Side-chain swaps in a minibinder modelled against YwnA

The binder covered a surface of YwnA, a putative helix-turn-helix transcriptional regulator from Bacillota, made up of a helix rich in basic residues, the start of a neighboring helix, and short strands joined by a glycine-rich loop. All structures and outcomes described here were computed, and no binding was measured experimentally.

Target sequence: MNGDFAVAVHALVFLYHRRETLASDILADNICTNPVRVRKVMAKLRKAGLAEAREGKFDGGYRARPDGGDIRLSEVLEALGERCISPVWRPGGEEADCLISSGMAAALDDIYGTLNEACREKLSGITVADVARSIFLGGARNAPLTP

Starting binder, 83 residues: NSERDEEALGLARGALSSALDWIVIELDDGEGVTAESAMADFRSRIEAIREYFGPEDDAKLEALKREHIERFRAALAEVLASQ

A model of the two together, with the target as the first chain:
Amino acid sequence: MNGDFAVAVHALVFLYHRRETLASDILADNICTNPVRVRKVMAKLRKAGLAEAREGKFDGGYRARPDGGDIRLSEVLEALGERCISPVWRPGGEEADCLISSGMAAALDDIYGTLNEACREKLSGITVADVARSIFLGGARNAPLTP
Amino acid sequence: NSERDEEALGLARGALSSALDWIVIELDDGEGVTAESAMADFRSRIEAIREYFGPEDDAKLEALKREHIERFRAALAEVLASQ
């Protein structure tokens, strides 16, 4: 799982909190990333129906869908086409002489599959509103309020 | 004065950011928008921000134009690379 998930969740929480349309550069500033990355992430969220775009001379940009607080984090992961565990290297070979060598990749795929399903199930129990609530309850004691 | 200058720059940047986001969205959605027509549209929106500046502000306006043309070119390149 790369940083795009964190960017997407942050964008949806911020849009949910602000209840307004925000341009990609305003989102990028709050997230501490660049507007190109924000636009790429927001395009995927828009295509999945999790966010909307609005035209406006000064106030155009992105907003969460009307029920944006009800968005589950599993929906965000699916919109990005990501998995929690995406290994980049696969062990072994398809040699017929050693079943450990030829079978290891499939065995690990099964393990990764069960972990990814458990991760997706966990994320399906967390909403954008839950994340916002956690931040504001915790933030009242840990950091100064900033506009 | 400097507060008025900051407000004008803020409005101009907001207008260009909104325009950039929208034109890129239209191009990505394939709504009859080409890279060429998208650039022409964005250049038109750049010229429209002149209303926020007086004639003595030409240098500031040209700097904003250069900056935002480059940002728009980068945004176009990203959309085209993802197609």

The binder's first helix supplied most of the starting interface. Its Leu11 and Ala15 lay against target Phe58, its Trp22 and Ile25 rested on the strand and loop around target Ala53, and its Asp21, Asp28 and Asp29 paired with target Arg39, Lys47 and Arg46, respectively. Each trial swapped binder residues in the working design, the best design up to that point, and was compared with it.

Trial 1 combined A15K, S17A and Y52K and was strongly disfavored by the calculation. Binder Ala15 in the first helix and Tyr52 in the second had packed against target Phe58, while Ser17 had hydrogen-bonded to target Asp25. The variant could not be placed reliably. Surrounding an aromatic ring with charges and deleting a hydrogen-bonding hydroxyl could each have been costly, but their effects were not separated.

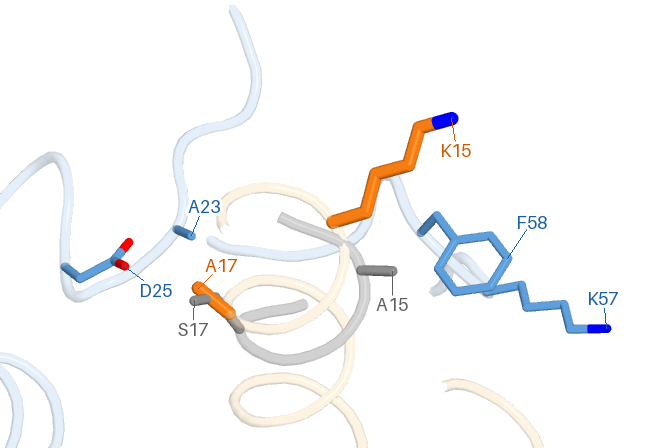
A15K and S17A near target Ala23, Asp25, Lys57 and Phe58, with old side chains in gray, new ones in orange and target residues in blue. The close-ups each come from a single predicted structure, whose polar contacts are dashed; the description keeps to bonds found in a majority of the models.

In trial 2, G14A together with H68Y was expected to enhance affinity, and both entered the working design. Gly14 in the first helix had only grazed target Lys57 and Phe58, whereas alanine packed against Phe58. In the third helix, Tyr68 brushed target Asp25, where histidine had made no lasting contact. The added methyl plausibly improved packing and steadied the helix, although the gain belonged to the pair.

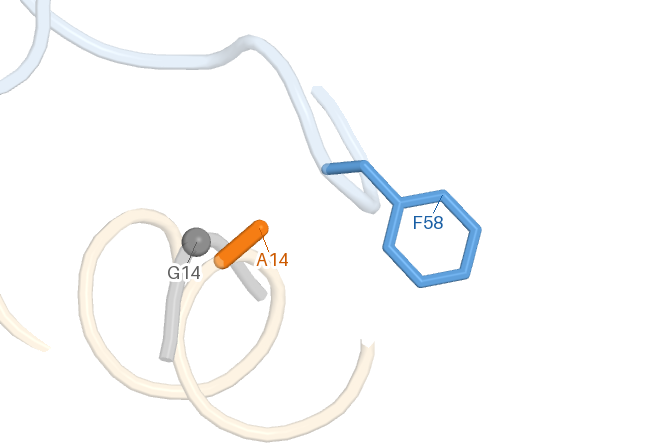
G14A beside target Phe58.

The calculation favored I25V in trial 3, and the swap was carried forward. Valine packed against the same target residues as isoleucine: Arg46, Ala53 and Tyr62. The contacts therefore did not explain the gain, though a slightly smaller nonpolar side chain may have fitted the space more comfortably.

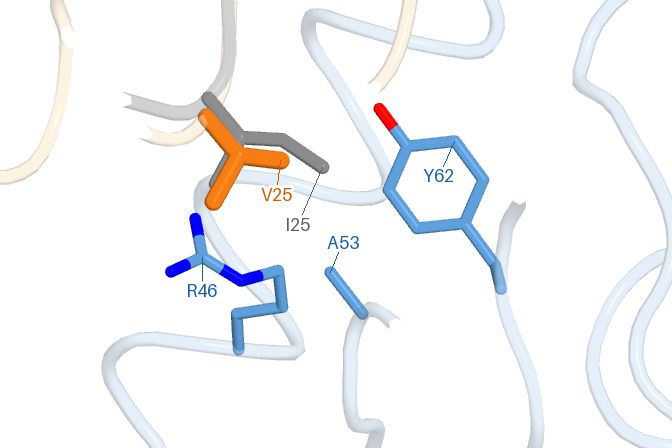
I25V among target Arg46, Ala53 and Tyr62.

D41E, in trial 4, left predicted affinity essentially unchanged and was not retained. The swap lengthened a side chain in the binder's second helix while preserving its charge, and neither residue engaged the target steadily.

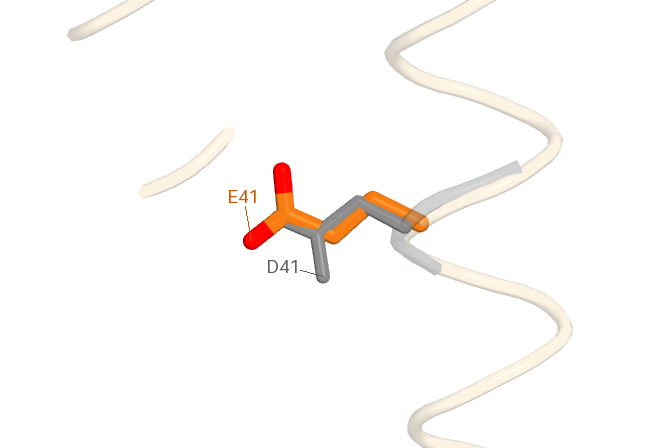
D41E, with no target residue near enough to be drawn.

Trial 5 introduced V25E, which was expected to reduce affinity sharply. Valine had sat against target Arg46, Ala53 and Tyr62, and with glutamate the model found no dependable binding arrangement. Although an arginine was nearby, the site probably required nonpolar packing, and a partly buried carboxylate would be costly to strip of water.

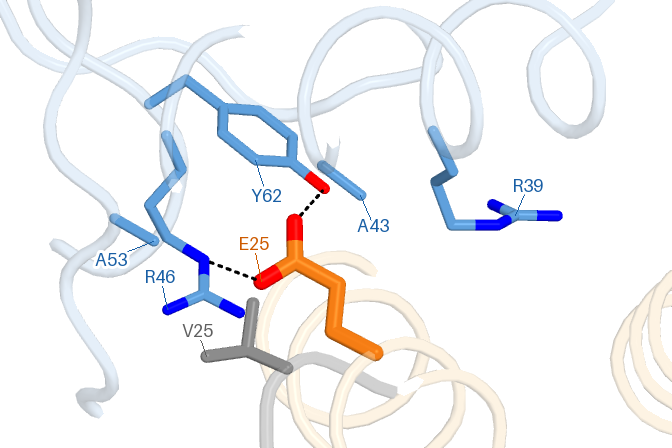
V25E with target Arg39, Ala43, Arg46, Ala53 and Tyr62.

W22I was heavily disfavored by the calculation in trial 6. The binder's tryptophan had lain across target Ala53, Arg54 and Glu55, and the isoleucine variant yielded no trustworthy complex. Isoleucine is also hydrophobic, but it presumably lacked the breadth and reach to cover this stretch.

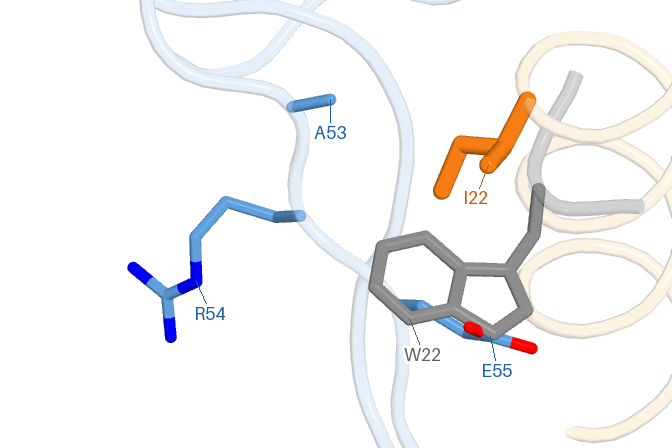
W22I beside target Ala53, Arg54 and Glu55.

In trial 7, L61Y was neither favored nor disfavored, and the working design stood. This position in the binder's third helix had no persistent target contact as either leucine or tyrosine.

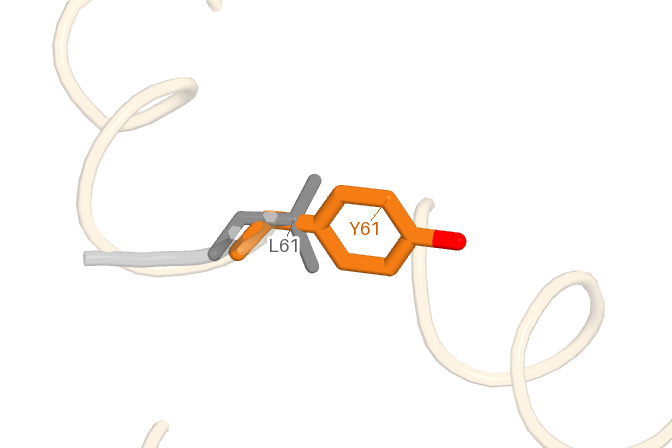
L61Y, with no target residue within drawing range.

A large loss of affinity was predicted for A15R, V24S and R45K together in trial 8. Binder Ala15 had packed on target Phe58 and Val24 on target Arg39, while Arg45 in the second helix, initially salt-bridged to target Glu55, by now only skimmed it. The variant's placement was uncertain. As in trial 1, a long cationic residue at position 15 may have crowded Phe58, but losing the valine's nonpolar surface could also have mattered.

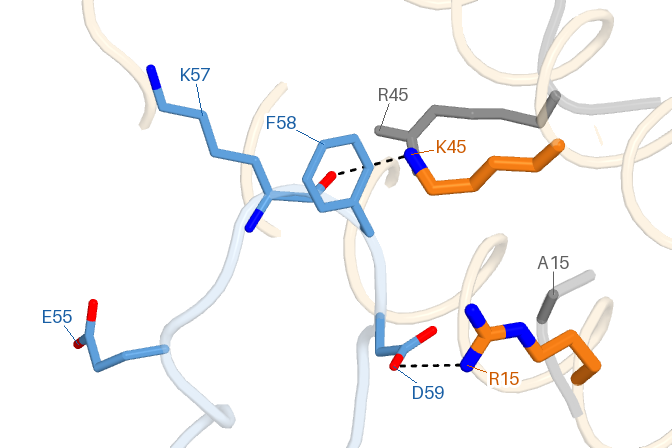
A15R and R45K near target Glu55, Lys57, Phe58 and Asp59.

Trial 9 made the swap D58E, which had no appreciable effect on predicted affinity and was set aside. Neither acidic residue at this third-helix position made a sustained contact with the target.

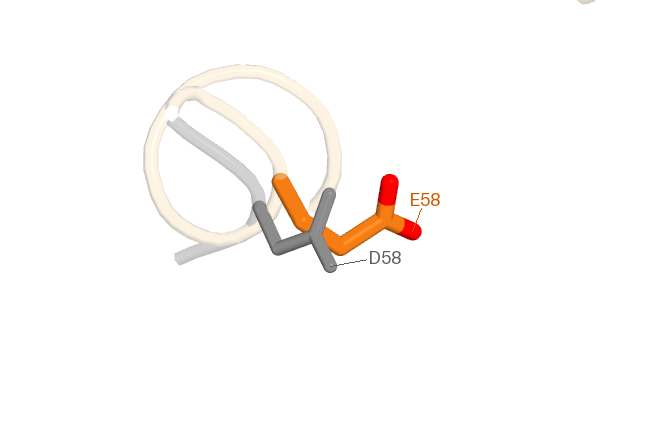
D58E, with no target residue close enough to appear.

The combination of D57N, L61Y and E67D in trial 10 was favored by the calculation and became the working design. Binder position 57 lay in a loop and the others in the third helix, and none held a steady target contact before or after. Elsewhere, a salt bridge between binder Arg71 and target Asp25 disappeared, so the contacts gave no explanation for the gain. L61Y alone had been neutral, which pointed to the other swaps or to a joint effect.

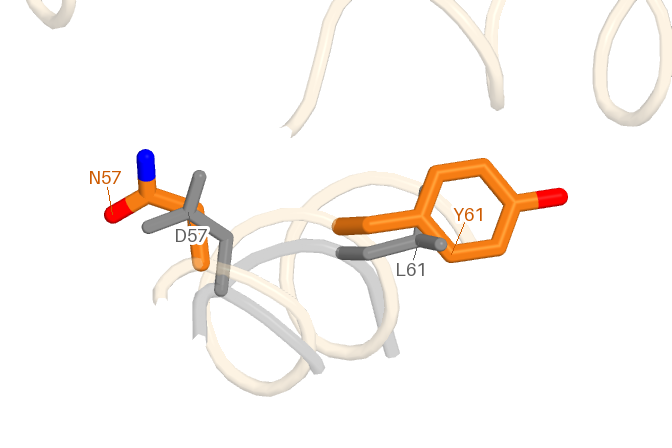
D57N and L61Y, with no target residue near enough to be shown.

Trial 11 grouped A14G, W22F and R45Q and was expected to reduce affinity greatly. The swaps removed the binder methyl that packed on target Phe58, shrank the ring lying on target Ala53, Arg54 and Glu55, and neutralized a residue in marginal contact with Glu55. No credible docked arrangement emerged. Thinning the packing at separate sites may have been responsible, but this trial could not apportion the loss.

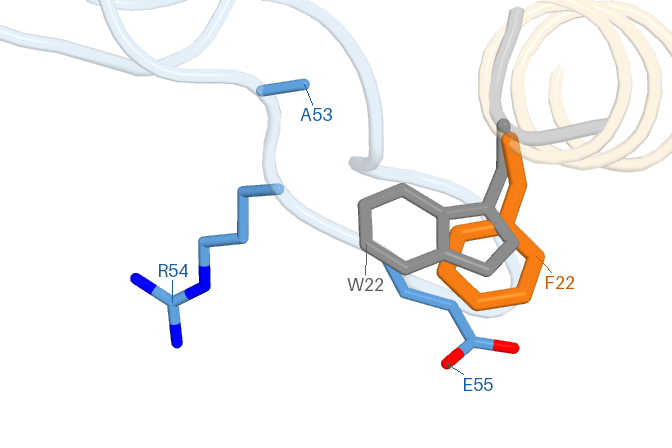
W22F near target Ala53, Arg54 and Glu55, with the variant overlaid on the earlier design's pose.

The calculation strongly disfavored D28P in trial 12. Binder Asp28, late in the first helix, had formed a salt bridge with target Lys47, and the proline variant could not be positioned with confidence. Proline lacks both the charge and the backbone amide hydrogen, so the lost ion pair, a distorted helix or both could have accounted for the result.

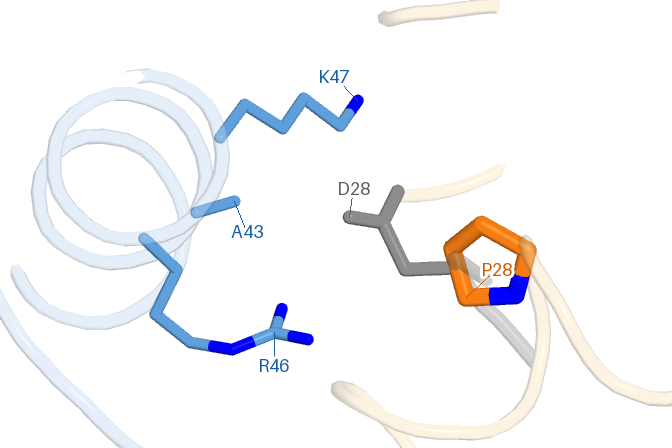
D28P near target Ala43, Arg46 and Lys47, with the variant superposed on the earlier design's pose.

With Y68F in trial 13, expected affinity stayed about the same, and tyrosine was kept. The faint contact of binder Tyr68 with target Asp25 vanished, while binder Arg71 regained its salt bridge to that aspartate. The hydroxyl appeared dispensable, or else the restored ion pair offset its loss.

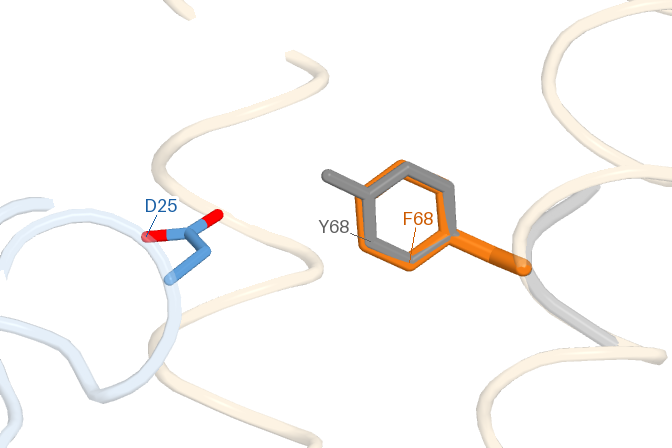
Y68F near target Asp25.

S18I, in trial 14, was expected to reduce affinity markedly. Binder Ser18 had hydrogen-bonded to the backbone of target Phe58, Asp59 and Gly60 and packed against Gly60, whereas isoleucine held no steady contact. The binder shifted, and its Ala14 and Glu78 lost their packing on target Phe58 and Lys40, respectively. A small hydroxyl-bearing residue probably located the helix against this loop in a way that a bulky nonpolar one could not.

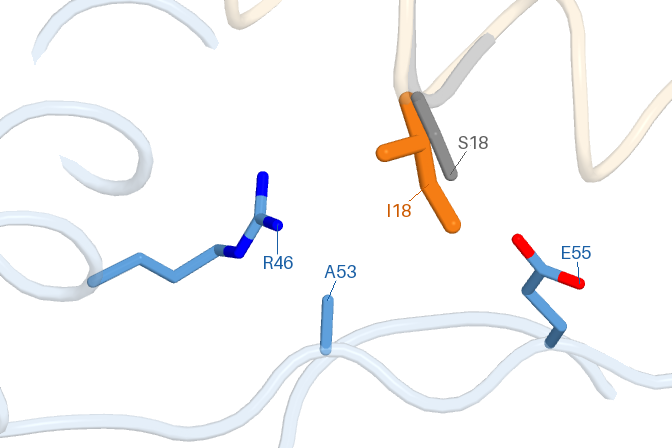
S18I with target Arg46, Ala53 and Glu55, the old binder being overlaid on the new pose.

Trial 15 introduced A14S, to which the calculation was largely indifferent, and alanine remained. Serine packed on target Phe58 as alanine had, suggesting that a small side chain sufficed whether or not it carried a hydroxyl.

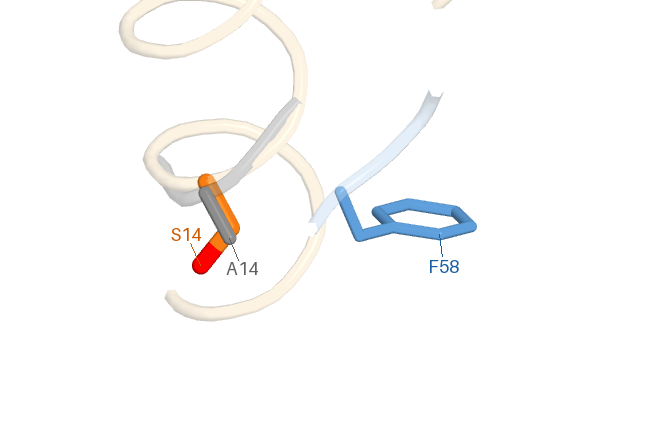
A14S beside target Phe58.

In trial 16, W22F on its own was disfavored by the calculation and was not adopted. Phenylalanine kept the packing on target Arg54 and Glu55 but no longer reached Ala53. Together with W22I, this suggested that the site needed the full breadth of the indole ring. The loss was milder than in trial 11, implying that A14G, R45Q or both had added to that earlier penalty.

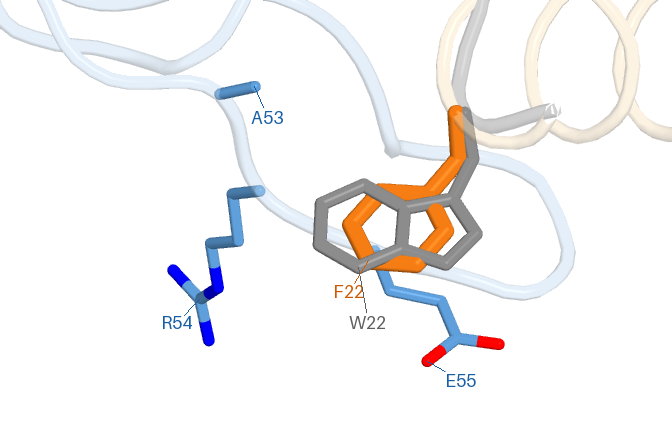
W22F beside target Ala53, Arg54 and Glu55.

The best design overall came from trial 10 and carried G14A, I25V, D57N, L61Y, E67D and H68Y. It was strongly favored over the starting binder by the calculation, and its interface was predicted with confidence.

Final binder sequence: NSERDEEALGLARAALSSALDWIVVELDDGEGVTAESAMADFRSRIEAIREYFGPENDAKYEALKRDYIERFRAALAEVLASQ

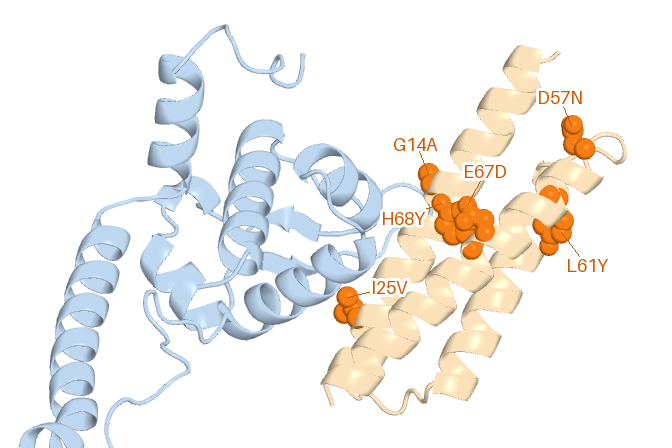
The whole final complex, with the target in pale blue, the binder in pale orange and side chains that differ from the start as orange spheres.

For this target, the predictions favored an interface carried by the binder's first helix. The clearest preferences were for serine at position 18 against the target's loop backbone, tryptophan at 22 across target Ala53 to Glu55, and a compact nonpolar residue at 25, with valine preferred to isoleucine. Target Phe58 was covered by binder Leu11, Ala14, Ala15 and Tyr52, with serine also tolerated at 14. Binder Asp21, Asp28 and Asp29 complemented target Arg39, Lys47 and Arg46, although only Asp28 was varied. The modelled interface also included binder Ser17 and Asp21 hydrogen-bonding to target Asp25 and Ser24, respectively, binder Leu20 and Val24 packing on target Arg39, and binder Glu78 against target Val36 and Lys40.

The predictions argued against a bulky nonpolar residue at binder position 18, smaller residues at 22, an acid at 25 and proline at 28. Long cationic residues beside target Phe58 were also suspect, though they were tried only alongside other swaps. Single swaps away from the interface made little predicted difference, while one combination there was favored for reasons the contacts did not reveal.